Client: My target is an ArsR family transcriptional regulator from Eubacterium, possibly one domain of it: MITDILKTLSDPTRLRILNLLSHGEMCVCELEYLLGIKQSNLSKHLGILDRNHFIRRNRVNKFVFCQINEEGLHQYDFPGEILSLIQYEEPFCTDEQKYRDYQASPLTCDCLPILLLEDRLKEKRG

My starting design is a 63-residue minibinder: GYDEAEELIDEYKENPKKGSALDYAIDILDFYLDEDFETEEEAEKALDFISSALQRIKEIKNQ

Folding the sequences together gives this model.
Amino acid sequence: MITDILKTLSDPTRLRILNLLSHGEMCVCELEYLLGIKQSNLSKHLGILDRNHFIRRNRVNKFVFCQINEEGLHQYDFPGEILSLIQYEEPFCTDEQKYRDYQASPLTCDCLPILLLEDRLKEKRG
Amino acid sequence: GYDEAEELIDEYKENPKKGSALDYAIDILDFYLDEDFETEEEAEKALDFISSALQRIKEIKNQ
């Protein structure tokens, strides 16, 4: 339904997810790390994006990878227009800088589950 | 509708720093979230307008 597609793209967090995935596929841990949101919140948004055909999710070994569903994204013109329009806007500029820092770091999907678990344990112990 | 979206574009053009291009883009989409598109033709016309409006916001932002 057209209105479901409009609702999907009217959420800043889902736009941040799509903007990050414009760089290529990412595992769920990478998205969680880069966005700095809770796993349950991210999972909810990924489900909405998948259900509305904006992303695909594939298991590769122990990781789930997300990528743009190009057919869904390009079914209409306006989703691409939104994504191009938000470049260099906050919070997308901050997201982009964190992505570049991540790429320059030794961090990978393999180490992120432990890092994210340690962060969650700090929050609960605090 | 179309008149409200044109007013938002004019408002953005007059003061681009008051809000962000994202906020204006979302506000434009919001005019259509409660719309009951009775035909595919109505939906396609609205989507064409939305794309045009977003492109105009982008042009203002890049000036």

Where do they meet?

Consultant: The structures and outcomes here are all computed predictions, with nothing measured. The binder's second and third helices and the loop between them cover a mostly helical site. The target offers hydrophobic residues, including Ile2, Leu6, Phe78, Ile82, Leu85, Ile86 and Phe92, alongside polar ones such as Ser10, Glu81, Ser84 and Glu89. Each mutant is compared with the parent sequence, meaning the best binder so far.

Client: What does Ser51Glu do in the binder's third helix?

Consultant: It ranks worse. Ser51 hydrogen-bonds to the backbone of target Phe78, whereas the mutant cannot be placed reliably. Glutamate may be too long here, or repelled by the target's nearby Asp77.

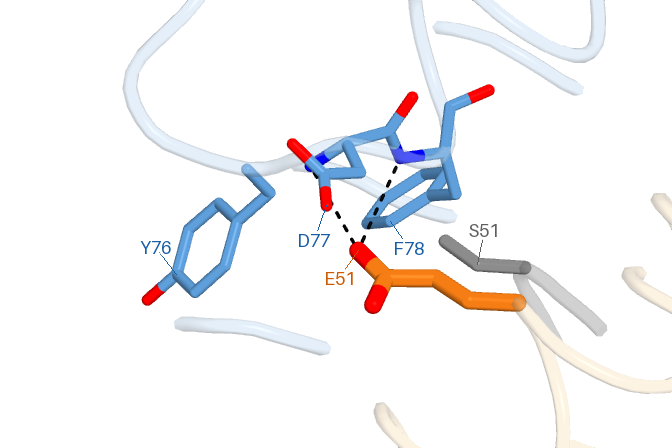
Ser51Glu, with the old side chain gray, the new one orange, and target Tyr76, Asp77 and Phe78 blue. Only one of the repeated predictions is pictured each time, with dashes for its possible hydrogen bonds; the text goes by what most predictions agree on, which may be fewer bonds.

Client: And Leu47Glu, one turn earlier?

Consultant: Predicted affinity falls. Leu47 nestles against target Ile2, Tyr76 and Phe78, and with glutamate no convincing complex emerges. Burying a charge in that hydrophobic patch is probably costly.

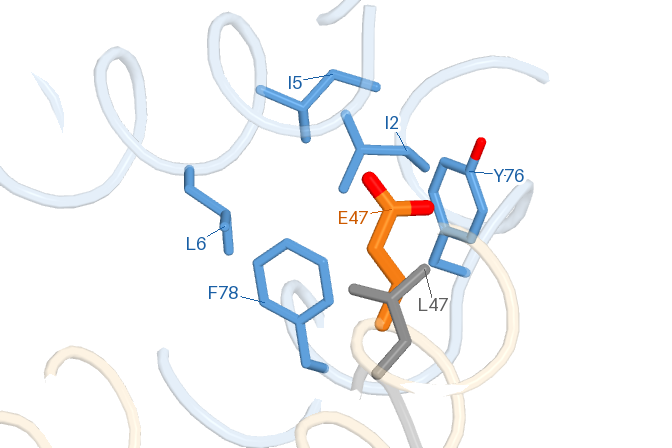
Leu47Glu overlaid on the parent's pose, with target Ile2, Tyr76 and Phe78.

Client: What about Lys61Asp, near that helix's end?

Consultant: It scores below the parent sequence. Lys61 rests against target Glu89, forms a salt bridge with it, and hydrogen-bonds to the backbone of target Leu85. The mutant's placement is uncertain, but aspartate would likely turn attraction into repulsion.

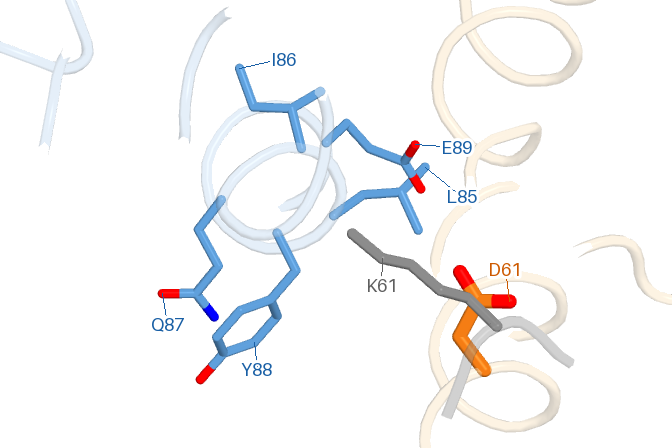
Lys61Asp with target Leu85 through Glu89.

Client: How does Leu22Lys fare in the second helix?

Consultant: The modelled interaction gets weaker. Leu22 lies against target Ile86 and Phe92, while the mutant finds no dependable binding arrangement. Those nonpolar neighbours presumably cannot compensate lysine for losing its surrounding water.

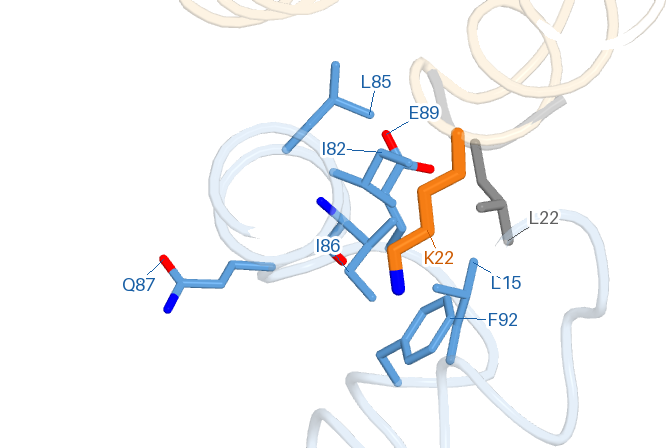
Leu22Lys overlaid on the parent's pose, with target Ile86, Glu89 and Phe92.

Client: And Ala21Met next door?

Consultant: The ranking is about level, so alanine stays. Methionine preserves the contact with target Leu85 and the backbone hydrogen bond to Glu89, and adds packing against Glu89. Elsewhere, gains and losses may cancel: for example, binder Leu22 reaches target Pro12, but binder Leu54 leaves target Phe78.

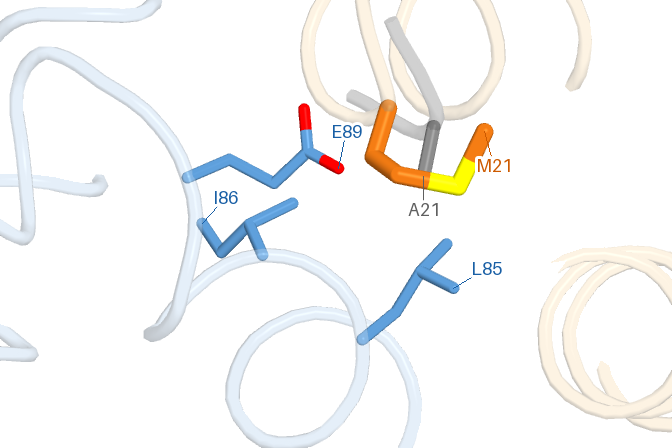
Ala21Met with target Leu85 and Glu89.

Client: What happens with Lys61Ile?

Consultant: This mutant ranks worse, and its position on the target is unresolved. Isoleucine can supply neither lysine's salt bridge nor its side-chain hydrogen bond. Since both acidic and nonpolar replacements lose ground, the positive charge near target Glu89 probably matters.

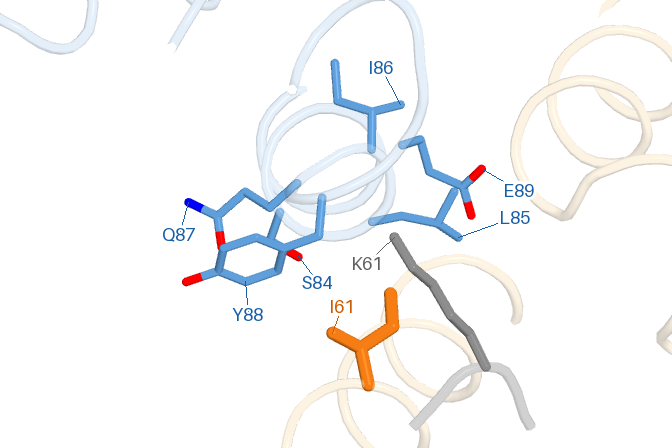
Lys61Ile overlaid on the parent's pose, with target Ser84 through Glu89.

Client: And Gln55Lys, midway along the third helix?

Consultant: Predicted affinity rises, and this becomes the parent sequence. Glutamine only grazes target Glu81, while lysine lies against it. Opposite charges plausibly help, although no salt bridge appears. Binder Ala25 and Ile50 also gain contacts with target Leu85 and Leu6, respectively.

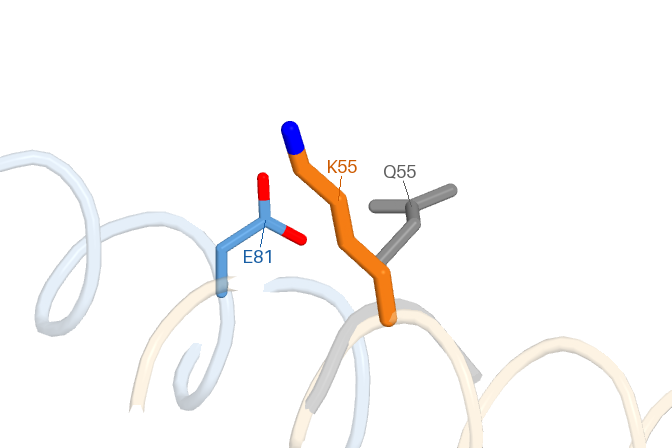
Gln55Lys with target Glu81.

Client: What does Ala21Lys give?

Consultant: Predicted affinity hardly moves, so the edit is dropped. Lysine retains alanine's contacts and adds packing on target Glu89, without a salt bridge. Binder Leu22 and Lys61 lose hydrogen bonds, perhaps offsetting that addition.

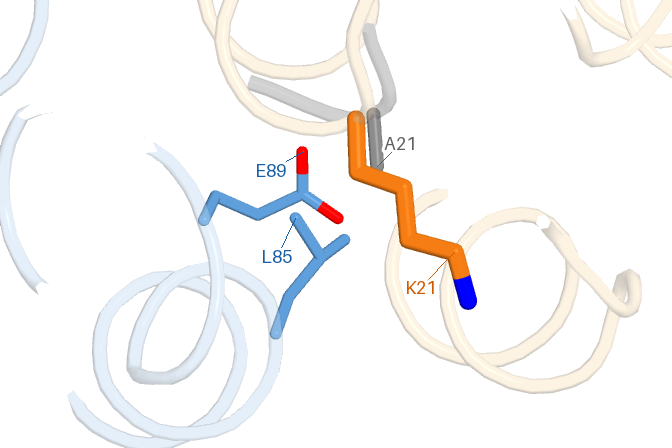
Ala21Lys with target Leu85 and Glu89.

Client: How about Phe37Leu in the loop?

Consultant: It scores below the parent sequence. Phenylalanine spans target Ile2 and Thr3, but leucine reaches only Thr3. Binder Ala25 also loses target Leu85, and binder Lys61 loses a hydrogen bond to the target's Gln87 backbone. The broad ring seems to cover this end of the site better.

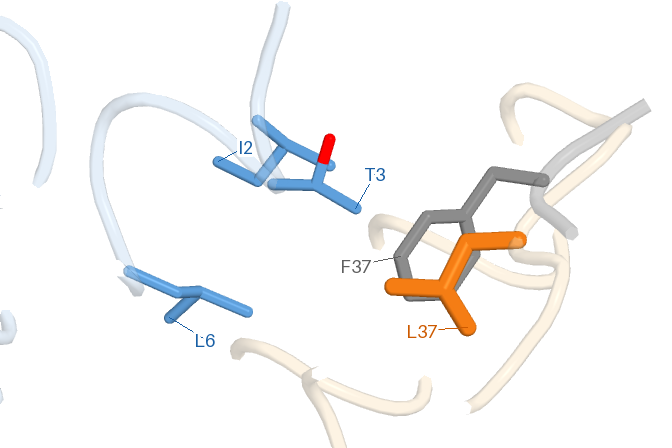
Phe37Leu with target Ile2, Thr3 and Leu6.

Client: And Lys58Ser in the third helix?

Consultant: The modelled interaction weakens. Lys58 hydrogen-bonds to target Ser84, whereas serine merely brushes target Leu85, probably being too short to bridge the gap. Farther away, binder Asp30 loses its hydrogen bond to target Ser10.

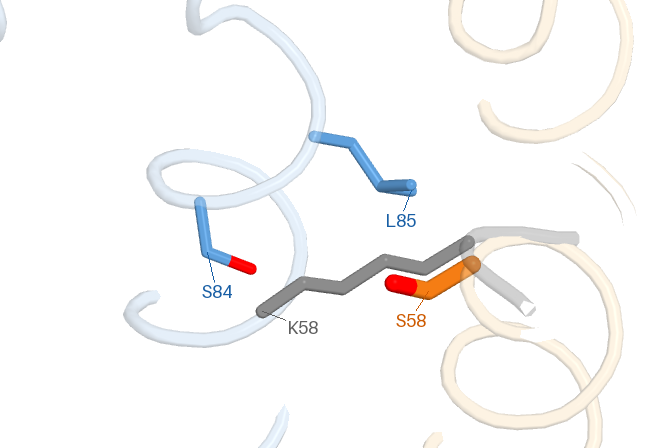
Lys58Ser with target Ser84 and Leu85.

Client: What comes of Leu33Ile in the loop?

Consultant: It ranks better and is carried forward. Leucine contacts target Leu6 and Lys7, while isoleucine here contacts only Lys7. Its branching sits closer to the backbone, giving a different hydrophobic shape, but the contacts do not explain the gain.

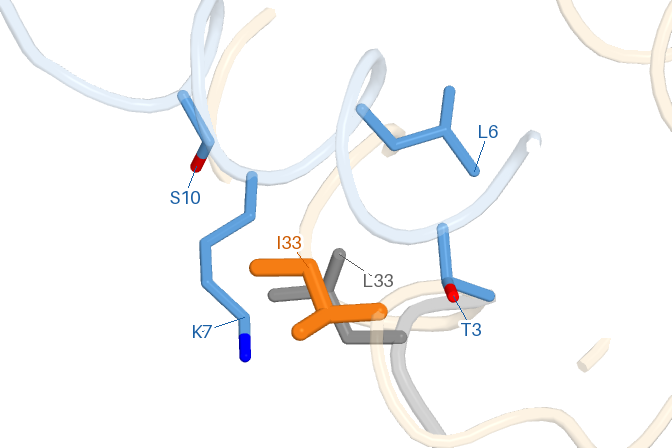
Leu33Ile with target Thr3, Leu6, Lys7 and Ser10.

Client: What about Ala21Leu?

Consultant: It roughly ties with the parent sequence, which stays unchanged. Leucine keeps target Leu85 and adds packing on Glu89, but loses the backbone hydrogen bond to it. Binder Leu22, Ile26 and Leu29 gain contacts while Lys61 sheds some, which may even things out.

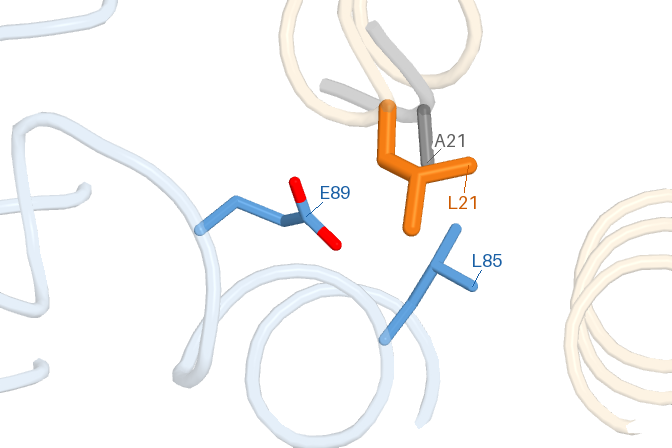
Ala21Leu with target Leu85 and Glu89.

Client: And Tyr32Phe, at the end of the second helix?

Consultant: This scores above the parent sequence and replaces it. Both rings only skim target Thr3 and Leu6. Target Ile82 gains contact with binder Leu29 and loses binder Ala25. Removing the hydroxyl may suit a nonpolar environment or adjust the binder's own packing; the direct contacts do not settle it.

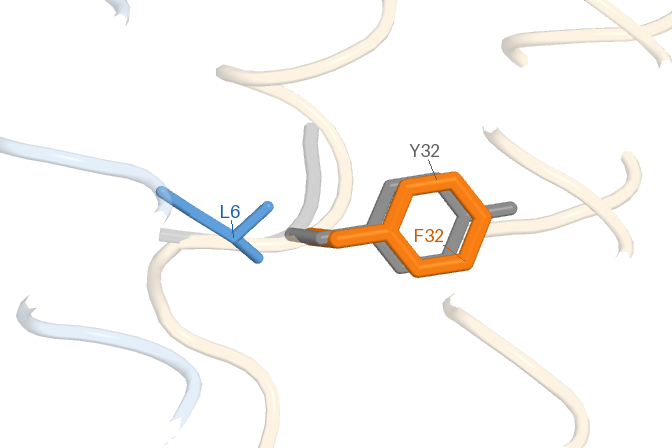
Tyr32Phe with target Leu6.

Client: How does Ala21Leu fare on this parent sequence?

Consultant: The modelled interaction gets stronger, and the edit is kept. Leucine again contacts target Leu85 and Glu89, but now retains alanine's backbone hydrogen bond to Glu89. As before, binder Leu22 gains target Pro12, while binder Lys61 loses hydrogen bonds and its packing on Glu89.

The retained bond may help, though methionine and lysine also keep it without benefit. The two leucine mutants differ only at binder position 32, suggesting that this edit's value depends on its background.

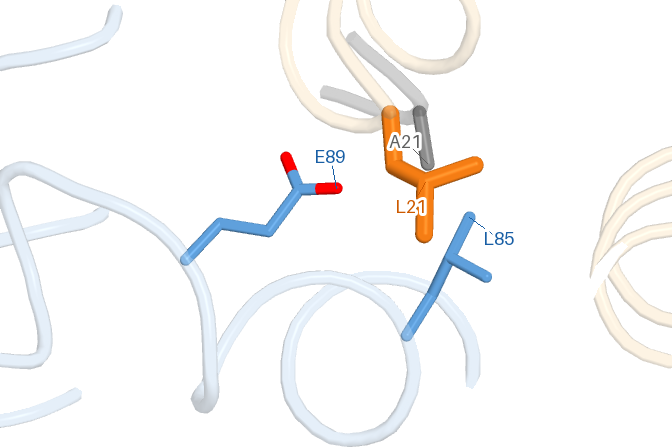
Ala21Leu with target Leu85 and Glu89.

Client: What does Phe32His do?

Consultant: Predicted affinity falls sharply. Histidine, like phenylalanine, makes only glancing contact with target Thr3 and Leu6. However, binder Ala43 loses target Ile2, and binder Ser51 stops packing against target Phe78. A more polar ring may disturb how the binder's helices sit together, which would also fit phenylalanine outranking tyrosine.

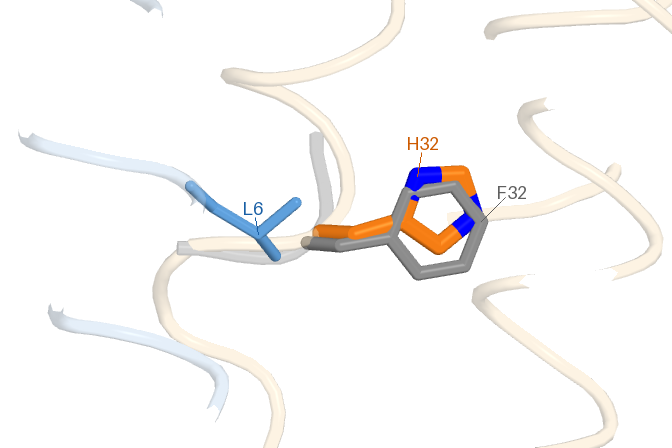
Phe32His with target Leu6.

Client: And Asp36Glu in the loop?

Consultant: The ranking is essentially unchanged, so aspartate stays. Neither residue makes lasting contact with the target, and both carry the same charge, which probably explains the indifference.

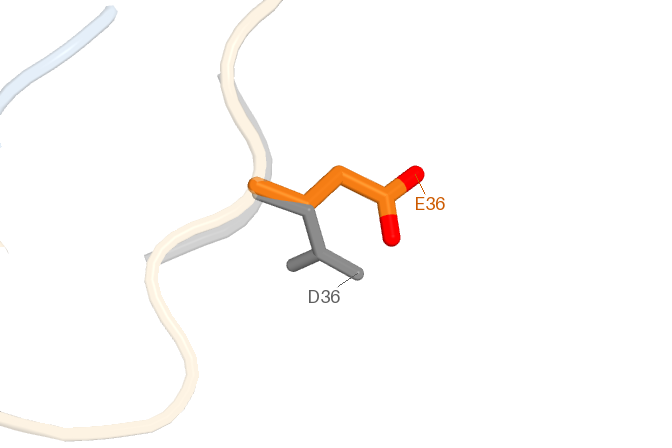
Asp36Glu, with no target residue close enough to be drawn.

Client: Which design comes out best overall?

Consultant: The one carrying Gln55Lys, Leu33Ile, Tyr32Phe and Ala21Leu. It ranks far better than the start and has a confidently predicted interface. Its sequence is: GYDEAEELIDEYKENPKKGSLLDYAIDILDFFIDEDFETEEEAEKALDFISSALKRIKEIKNQ

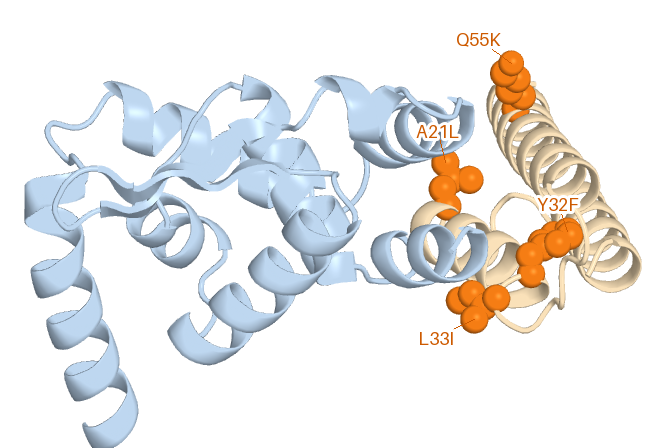
The whole final complex, with the target pale blue, the binder pale orange, and side chains that differ from the start as orange spheres.

Client: So what does this target want from a binder?

Consultant: The predictions favor a hydrophobic face bordered by lysines. Binder Leu22 covers target Pro12, Ile86 and Phe92, while binder Leu47 covers target Ile2, Tyr76 and Phe78. The binder's Ile26, Leu29, Ile50, Leu54 and Ile57 fill out that face, though no edit tests them.

Along the binder's third helix, they favor a small serine at 51 and long, positive side chains at 55, 58 and 61, near target Glu81, Ser84 and Glu89. The case for Lys61 comes from the starting design, as its contacts fade in the final one. Elsewhere in the binder, they prefer phenylalanine at 32 and 37, isoleucine at 33 and, with Phe32 present, leucine at 21.

They argue against charge at binder positions 22 and 47, acidic residues at 51 and 61, smaller side chains at 37 and 58, and polar rings at 32, even though that position scarcely meets the target.